The starting design is an 81-residue helical minibinder, set against the bacterial tRNA 2-thiouridine synthesizing protein E.

Target: MPIIEYGSLKINVDDEGYLVNFDDWNEQVACALAEREGIEELTKERIDILKFVRDYYKKYNYFPILNAVCRNVHQPKNCVNEQFMDPLTAWKLAGLPKPDEDVINIIEYGQTPT

Starting design: NEREREREREREFLRFLLFLMAQKIKAGTITASEWRSLHLIFSYHLDYSDDPLLDEILEIFERLHEAAYELIQRRRRRRRQ

Computed backbone of the complex, before any changes:
Amino acid sequence: MPIIEYGSLKINVDDEGYLVNFDDWNEQVACALAEREGIEELTKERIDILKFVRDYYKKYNYFPILNAVCRNVHQPKNCVNEQFMDPLTAWKLAGLPKPDEDVINIIEYGQTPT
Amino acid sequence: NEREREREREREFLRFLLFLMAQKIKAGTITASEWRSLHLIFSYHLDYSDDPLLDEILEIFERLHEAAYELIQRRRRRRRQ
């Protein structure tokens, strides 16, 4: 199981880059994950998205609708793609578990659900 | 034009689903599977359309979706006890 080292911080991720221990997440962990994914700076706009997504997941044990995120953090439509280029990257940086295939098919490929 | 007619049909479809969702919440019959399926359907339409009139549908959906979730969780808690 890979370990990301960020200064003295050691972070357990799986082979696909998802945080293993959900509750280990904080802004420092997010920065370490961001470096791995090629996101150079976690701006306030990016942190606001990640915190909202984590709070949503804690409540519903599921992933939010992307434009609902943007409305709730007061950012323009499509903010997740613009801030992270890809919604799965945002989920990884938020320390969420890998979504199921139905969610991935929608957020990455725009496929209709069954 | 044709694009506007397609947007109108999409809005009508989603409003119909909101009505069915509200009916199932009122009747207490909405299931966790239906909750997830409705989430996926609305996610597809709300995240991939450029229609600004869908923002209103999103607001209504969020309220109904939360109400459905709370109902489902209360039923689960009662069954465990």

All structures and outcomes here are computed, so any change in binding is a prediction that nobody has measured.

The binder's second helix lies along target residues Y60 to N67, and also reaches the target stretch from D102 to P113. Its third helix covers target I65 and A68 and forms salt bridges with target K59, R71 and K77. Each mutant is compared with the baseline, the best design so far. Swaps are always in the binder, and target residues are marked as such.

The first mutant is H39D+F61P. H39 rests against target Y62 and P64 and hydrogen-bonds to the backbone of target F63, while F61 leans on target I65. The pair ranks far worse, and the complex can no longer be modelled reliably. Proline may disrupt the third helix, and aspartate may be a poor substitute for a ring, but the two effects cannot be separated.

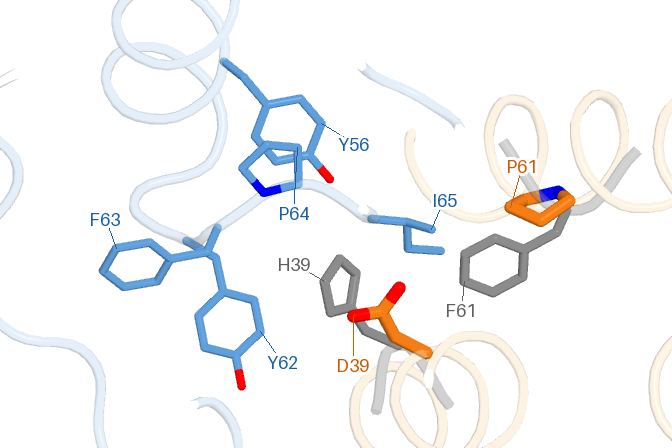
H39D+F61P laid onto the earlier pose near target Y62, F63, P64 and I65, with old side chains gray, new ones orange and target residues blue. In every panel, a dashed line is a polar contact in that particular model; a bond that most other predictions lack is treated as absent in the text.

E59K reverses the charge of a residue that only grazes target R71. Predicted binding is about the same, and the baseline stays. The lysine lies against the arginine, perhaps with enough room to keep the two positive tips apart.

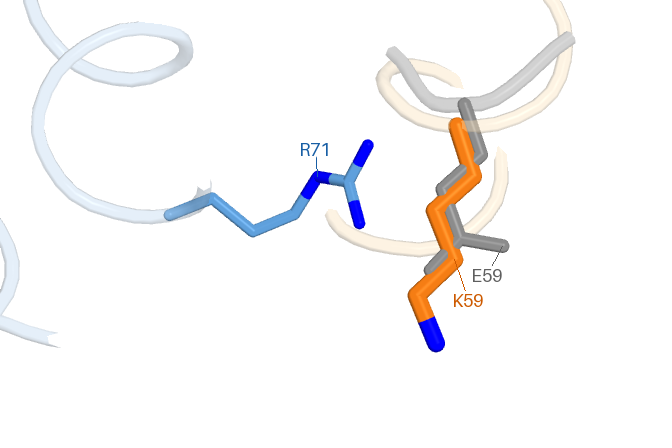
E59K beside target R71.

D47N alters an aspartate that touches target I65 and L66 and hydrogen-bonds to the backbone of target L66 and N67. The modelled interface improves greatly, and this becomes the baseline. N47 keeps hydrogen bonds to both residues while its neighbours shift: Y44 meets target Y109, Y48 leaves target I106 for L66, and S49 gains a backbone hydrogen bond to target N67. A likely reason is that a neutral amide is easier to bury than a carboxylate of the same size, and can donate hydrogen bonds as well as accept them.

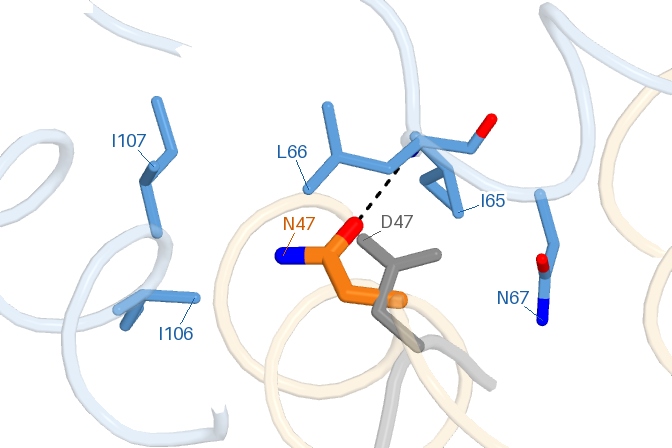
D47N among target I65, L66, N67, I106 and I107.

N47K replaces that asparagine, with its hold on target L66 and its backbone. Predicted binding is much weaker, so N47 stays. Lysine gives up the hydrogen bond to target L66 and reaches the backbone of target I106 instead, while Y48 loses its bond to target I107. A long, charged side chain seems to fit this site badly.

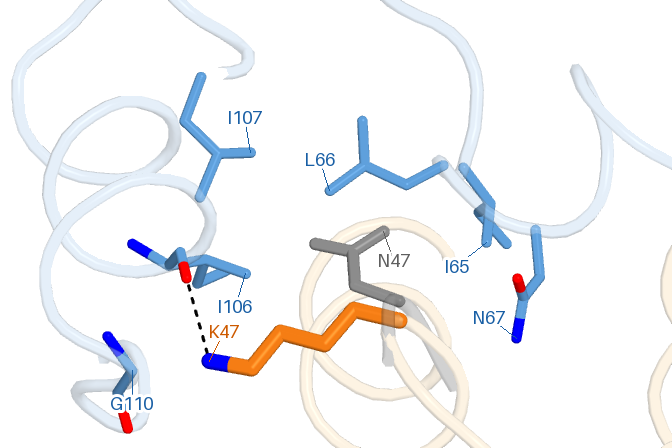
N47K with target L66, N67, I106 and G110.

H65F changes a third-helix histidine in faint contact with target Y56. It ranks better and is carried forward. The phenylalanine settles against target Y60, probably because a nonpolar ring suits this tyrosine-rich patch.

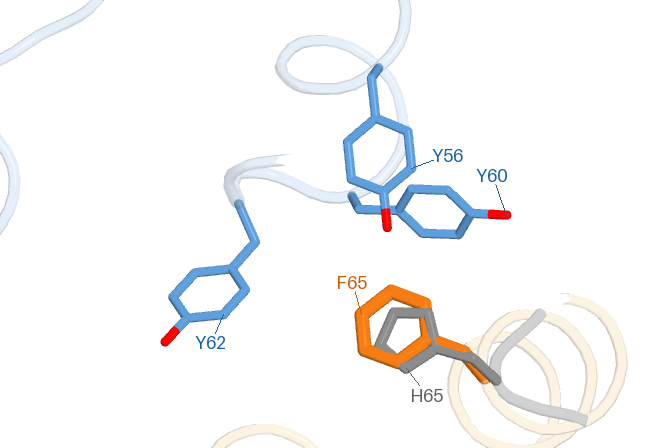
H65F facing target Y56, Y60 and Y62.

In E12A+W35L, the first-helix glutamate has no lasting contact with the target, and the tryptophan rests on target Y60. Predicted binding strengthens, and both swaps join the baseline. A12 remains away from the target and L35 just brushes target Y62, but R36 gains salt bridges to target D100 and D102 and a backbone hydrogen bond to target Y62. Removing the bulky ring may let the helix reseat, though alanine could also help by stabilizing the first helix. Neither swap can be credited alone.

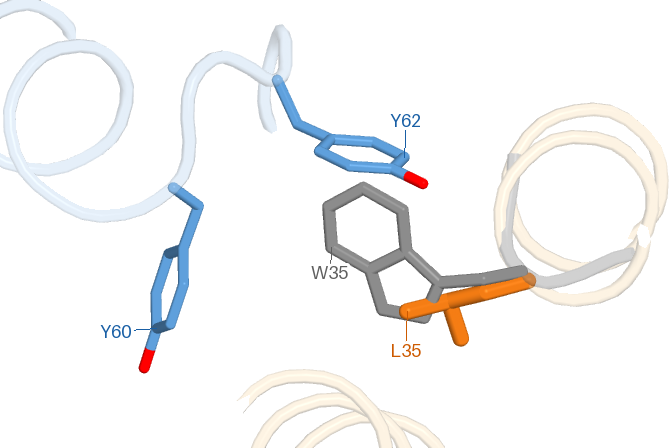
W35L near target Y60 and Y62.

E62L targets a glutamate that now only skims target A68 and N72. The ranking hardly moves, and the swap is not kept. Leucine does make contact with target A68, which apparently adds little.

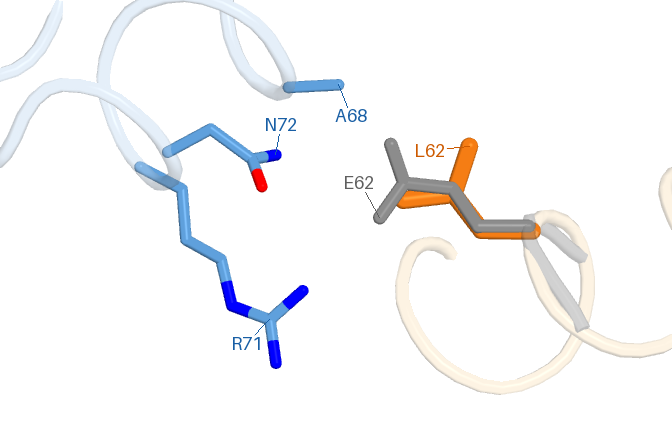
E62L near target A68, R71 and N72.

S43W puts a large ring in place of a serine that lightly touches target I65 and I106. The modelled interface deteriorates, and serine remains. Tryptophan contacts target I65, V103, I106 and I107 and hydrogen-bonds to the backbone of target P64. However, R36 loses its salt bridge to target D102, L40 loses target V103, and Y44 loses a hydrogen bond to target Y109. The ring probably makes its own contacts by displacing its neighbours.

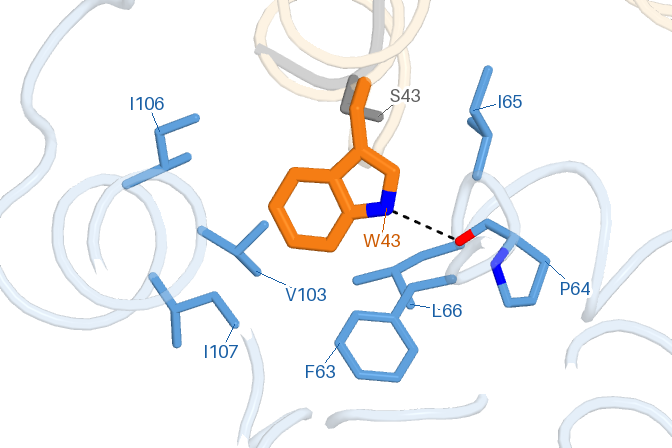
S43W among target P64, I65, V103, I106 and I107.

N47M exchanges the amide bonded to the backbone of target L66 for a hydrophobic chain. This mutant ranks far worse and is dropped. Methionine touches target L66, I106 and I107, but the hydrogen bond to L66 is gone. As with lysine, the result suggests that extra reach cannot replace a short, well-placed polar group.

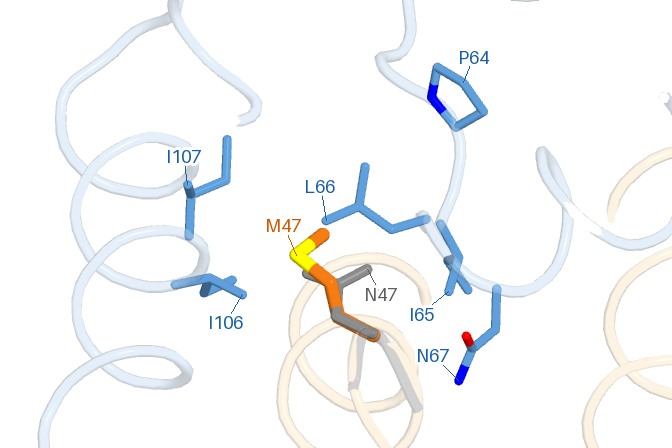
N47M with target L66, N67, I106 and I107.

E59A removes a glutamate that, in the current baseline, forms a salt bridge with target R71. Predicted binding is essentially unchanged, and E59 stays. Alanine scarcely reaches the arginine. Together with the lysine result, this implies that the charge here matters little.

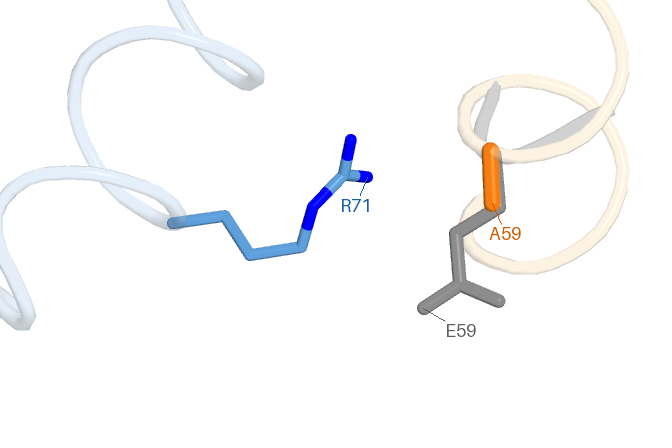
E59A beside target R71.

Y69W enlarges a ring that lies on target Y60 and hydrogen-bonds to the backbone of target K59. It ranks level with the baseline and is not adopted. Tryptophan still lies on target Y60 and bonds to that residue's backbone instead, seemingly an even trade.

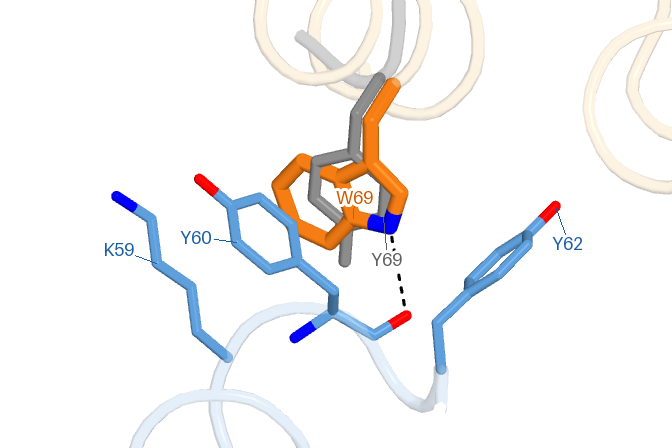
Y69W near target K59, Y60 and Y62.

L58R+F65N changes two hydrophobic residues: L58 sits against target I65, N67 and A68, and F65 against target Y60 and Y62. The modelled interface deteriorates sharply, and the baseline holds. R58 keeps only target A68 and brings a positive charge close to target R71, while N65 hardly reaches the tyrosines. Lost packing and charge repulsion are both plausible causes, and the blame cannot be divided between the swaps.

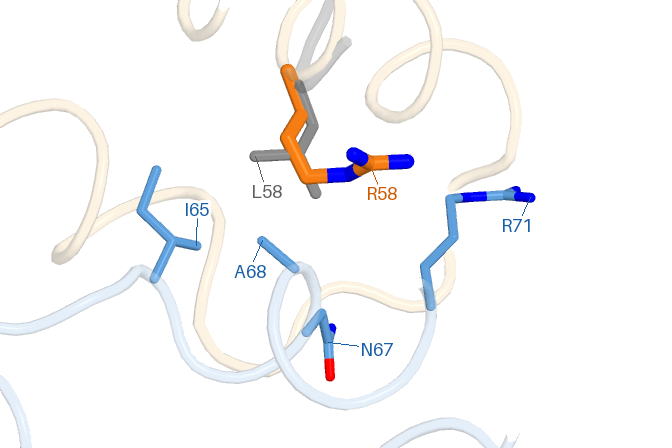
L58R with target I65, N67, A68 and R71.

N47S+F65H shortens the residue bonded to target L66 and restores histidine against target Y60 and Y62. Predicted binding is weaker, so neither is kept. S47 loses target L66 and has only a backbone hydrogen bond to target N67. H65 touches both tyrosines and hydrogen-bonds to target Y62. Since phenylalanine outranked histidine earlier, either swap could contribute to the loss.

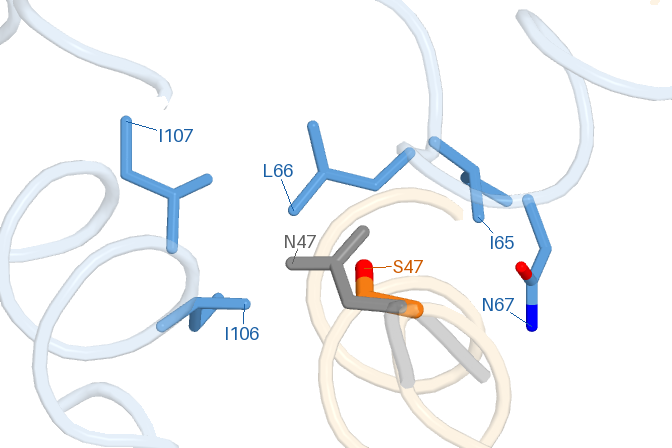
N47S among target I65, L66, N67, I106 and I107.

D50T changes a loop residue at the fringe of target K77. The modelled interface is no better or worse, and the baseline stands. Threonine is just as distant, so this position probably contributes little.

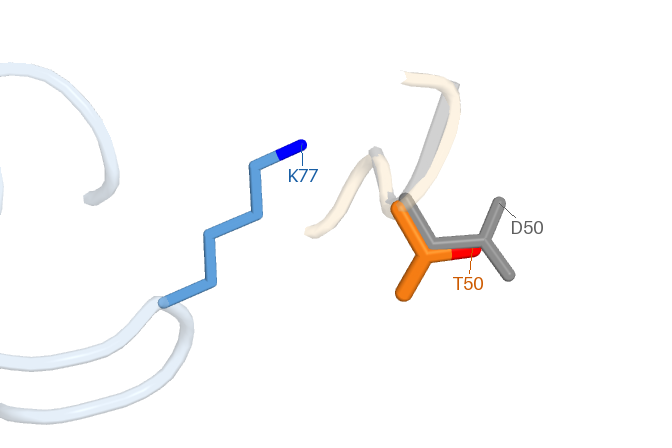
D50T near target K77.

In L40H+Y69M, the leucine contacts target D102 and V103, and the tyrosine holds target Y60 and the backbone of target K59. The mutant ranks about the same and is set aside. H40 moves to target I106, M69 keeps target Y60 without the hydrogen bond, and R36 loses both salt bridges. The contacts do not explain why these losses cost so little.

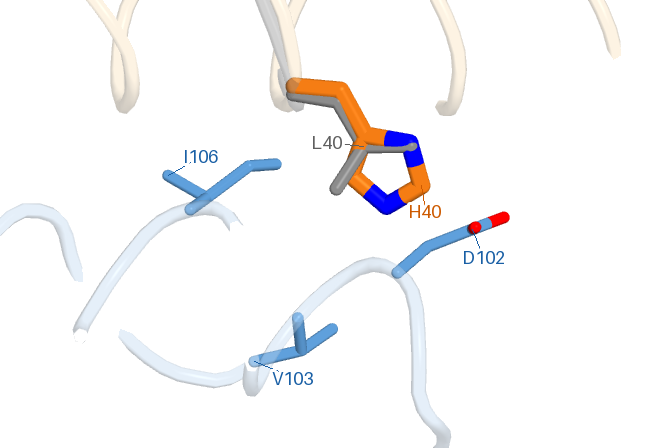
L40H with target D102, V103 and I106.

S43A+Y69H alters the serine close to target I65 and I106, along with the tyrosine at target K59 and Y60. Predicted binding holds steady, leaving the baseline in place. Alanine touches as lightly as serine, and histidine reproduces both of the tyrosine's interactions, which may be why little changes.

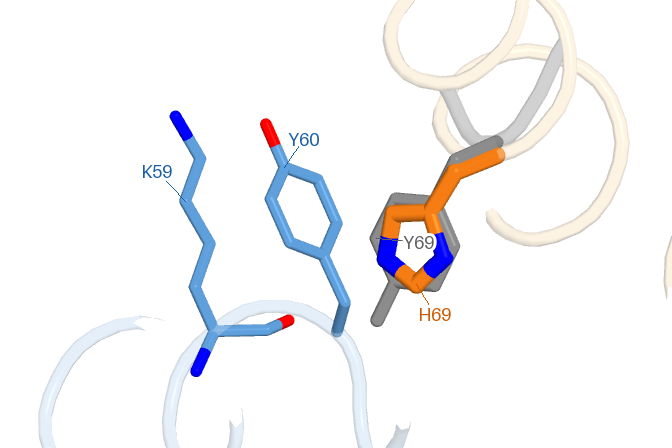
Y69H beside target K59 and Y60.

F65L replaces the ring lying against target Y60 and Y62. There is no appreciable change in rank, and F65 is retained. Leucine reaches both tyrosines and target Y56 too, suggesting that hydrophobic bulk matters here more than aromaticity.

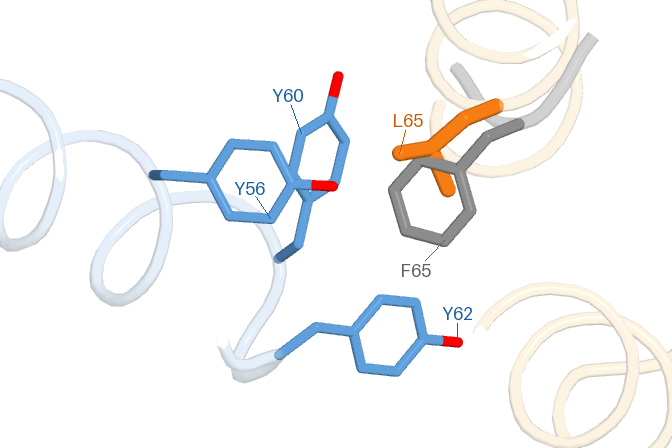
F65L facing target Y56, Y60 and Y62.

E62A trims the glutamate at the edge of target A68 and N72. The modelled interface stays much as it was, and the swap is left out. Alanine makes no persistent contact, so, as leucine also suggested, this side chain appears dispensable.

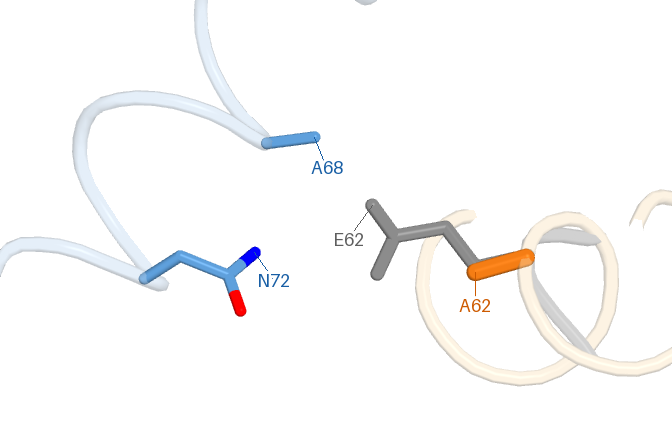
E62A near target A68 and N72.

The best design overall is E12A+W35L+D47N+H65F. It ranks far better than the start, and its interface is predicted with confidence.

Final design: NERERERERERAFLRFLLFLMAQKIKAGTITASELRSLHLIFSYHLNYSDDPLLDEILEIFERLFEAAYELIQRRRRRRRQ

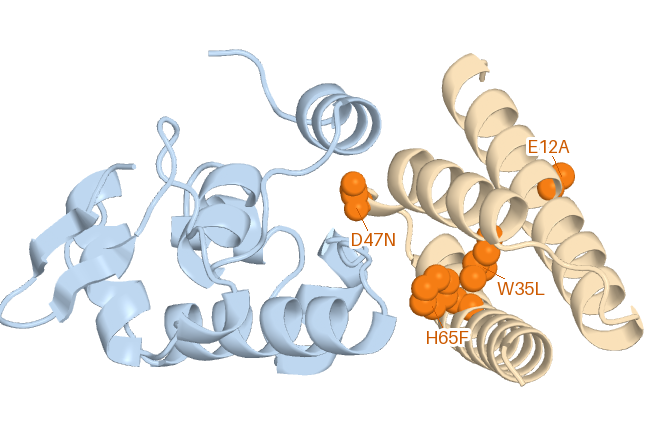
The final complex, with the target pale blue, the binder pale orange and side chains that differ from the start as orange spheres.

For this target, the predictions most clearly favor a short, neutral amide at binder position 47, hydrogen-bonded to the backbone of target L66. Aspartate, lysine and methionine all rank far worse there. They also favor a hydrophobic residue, phenylalanine or leucine, at position 65 against target Y60 and Y62, and a small one at position 43, where tryptophan appears to crowd the interface.

L58 and F61 cover target I65 and are best left hydrophobic, although each was changed only within a pair. The same caveat applies to keeping H39 against target Y62, preferring L35 and A12, and avoiding arginine at 58 or proline at 61. Y44 and Y48 hold the target helix around I106 to G110 in the model, but were never varied. Position 69 accepts several side chains that can lie on target Y60, while positions 50, 59 and 62 tolerate every swap tried. Overall, the predictions favor a close fit and backbone hydrogen bonds at the centre, with little reward for tuning charges at the rim.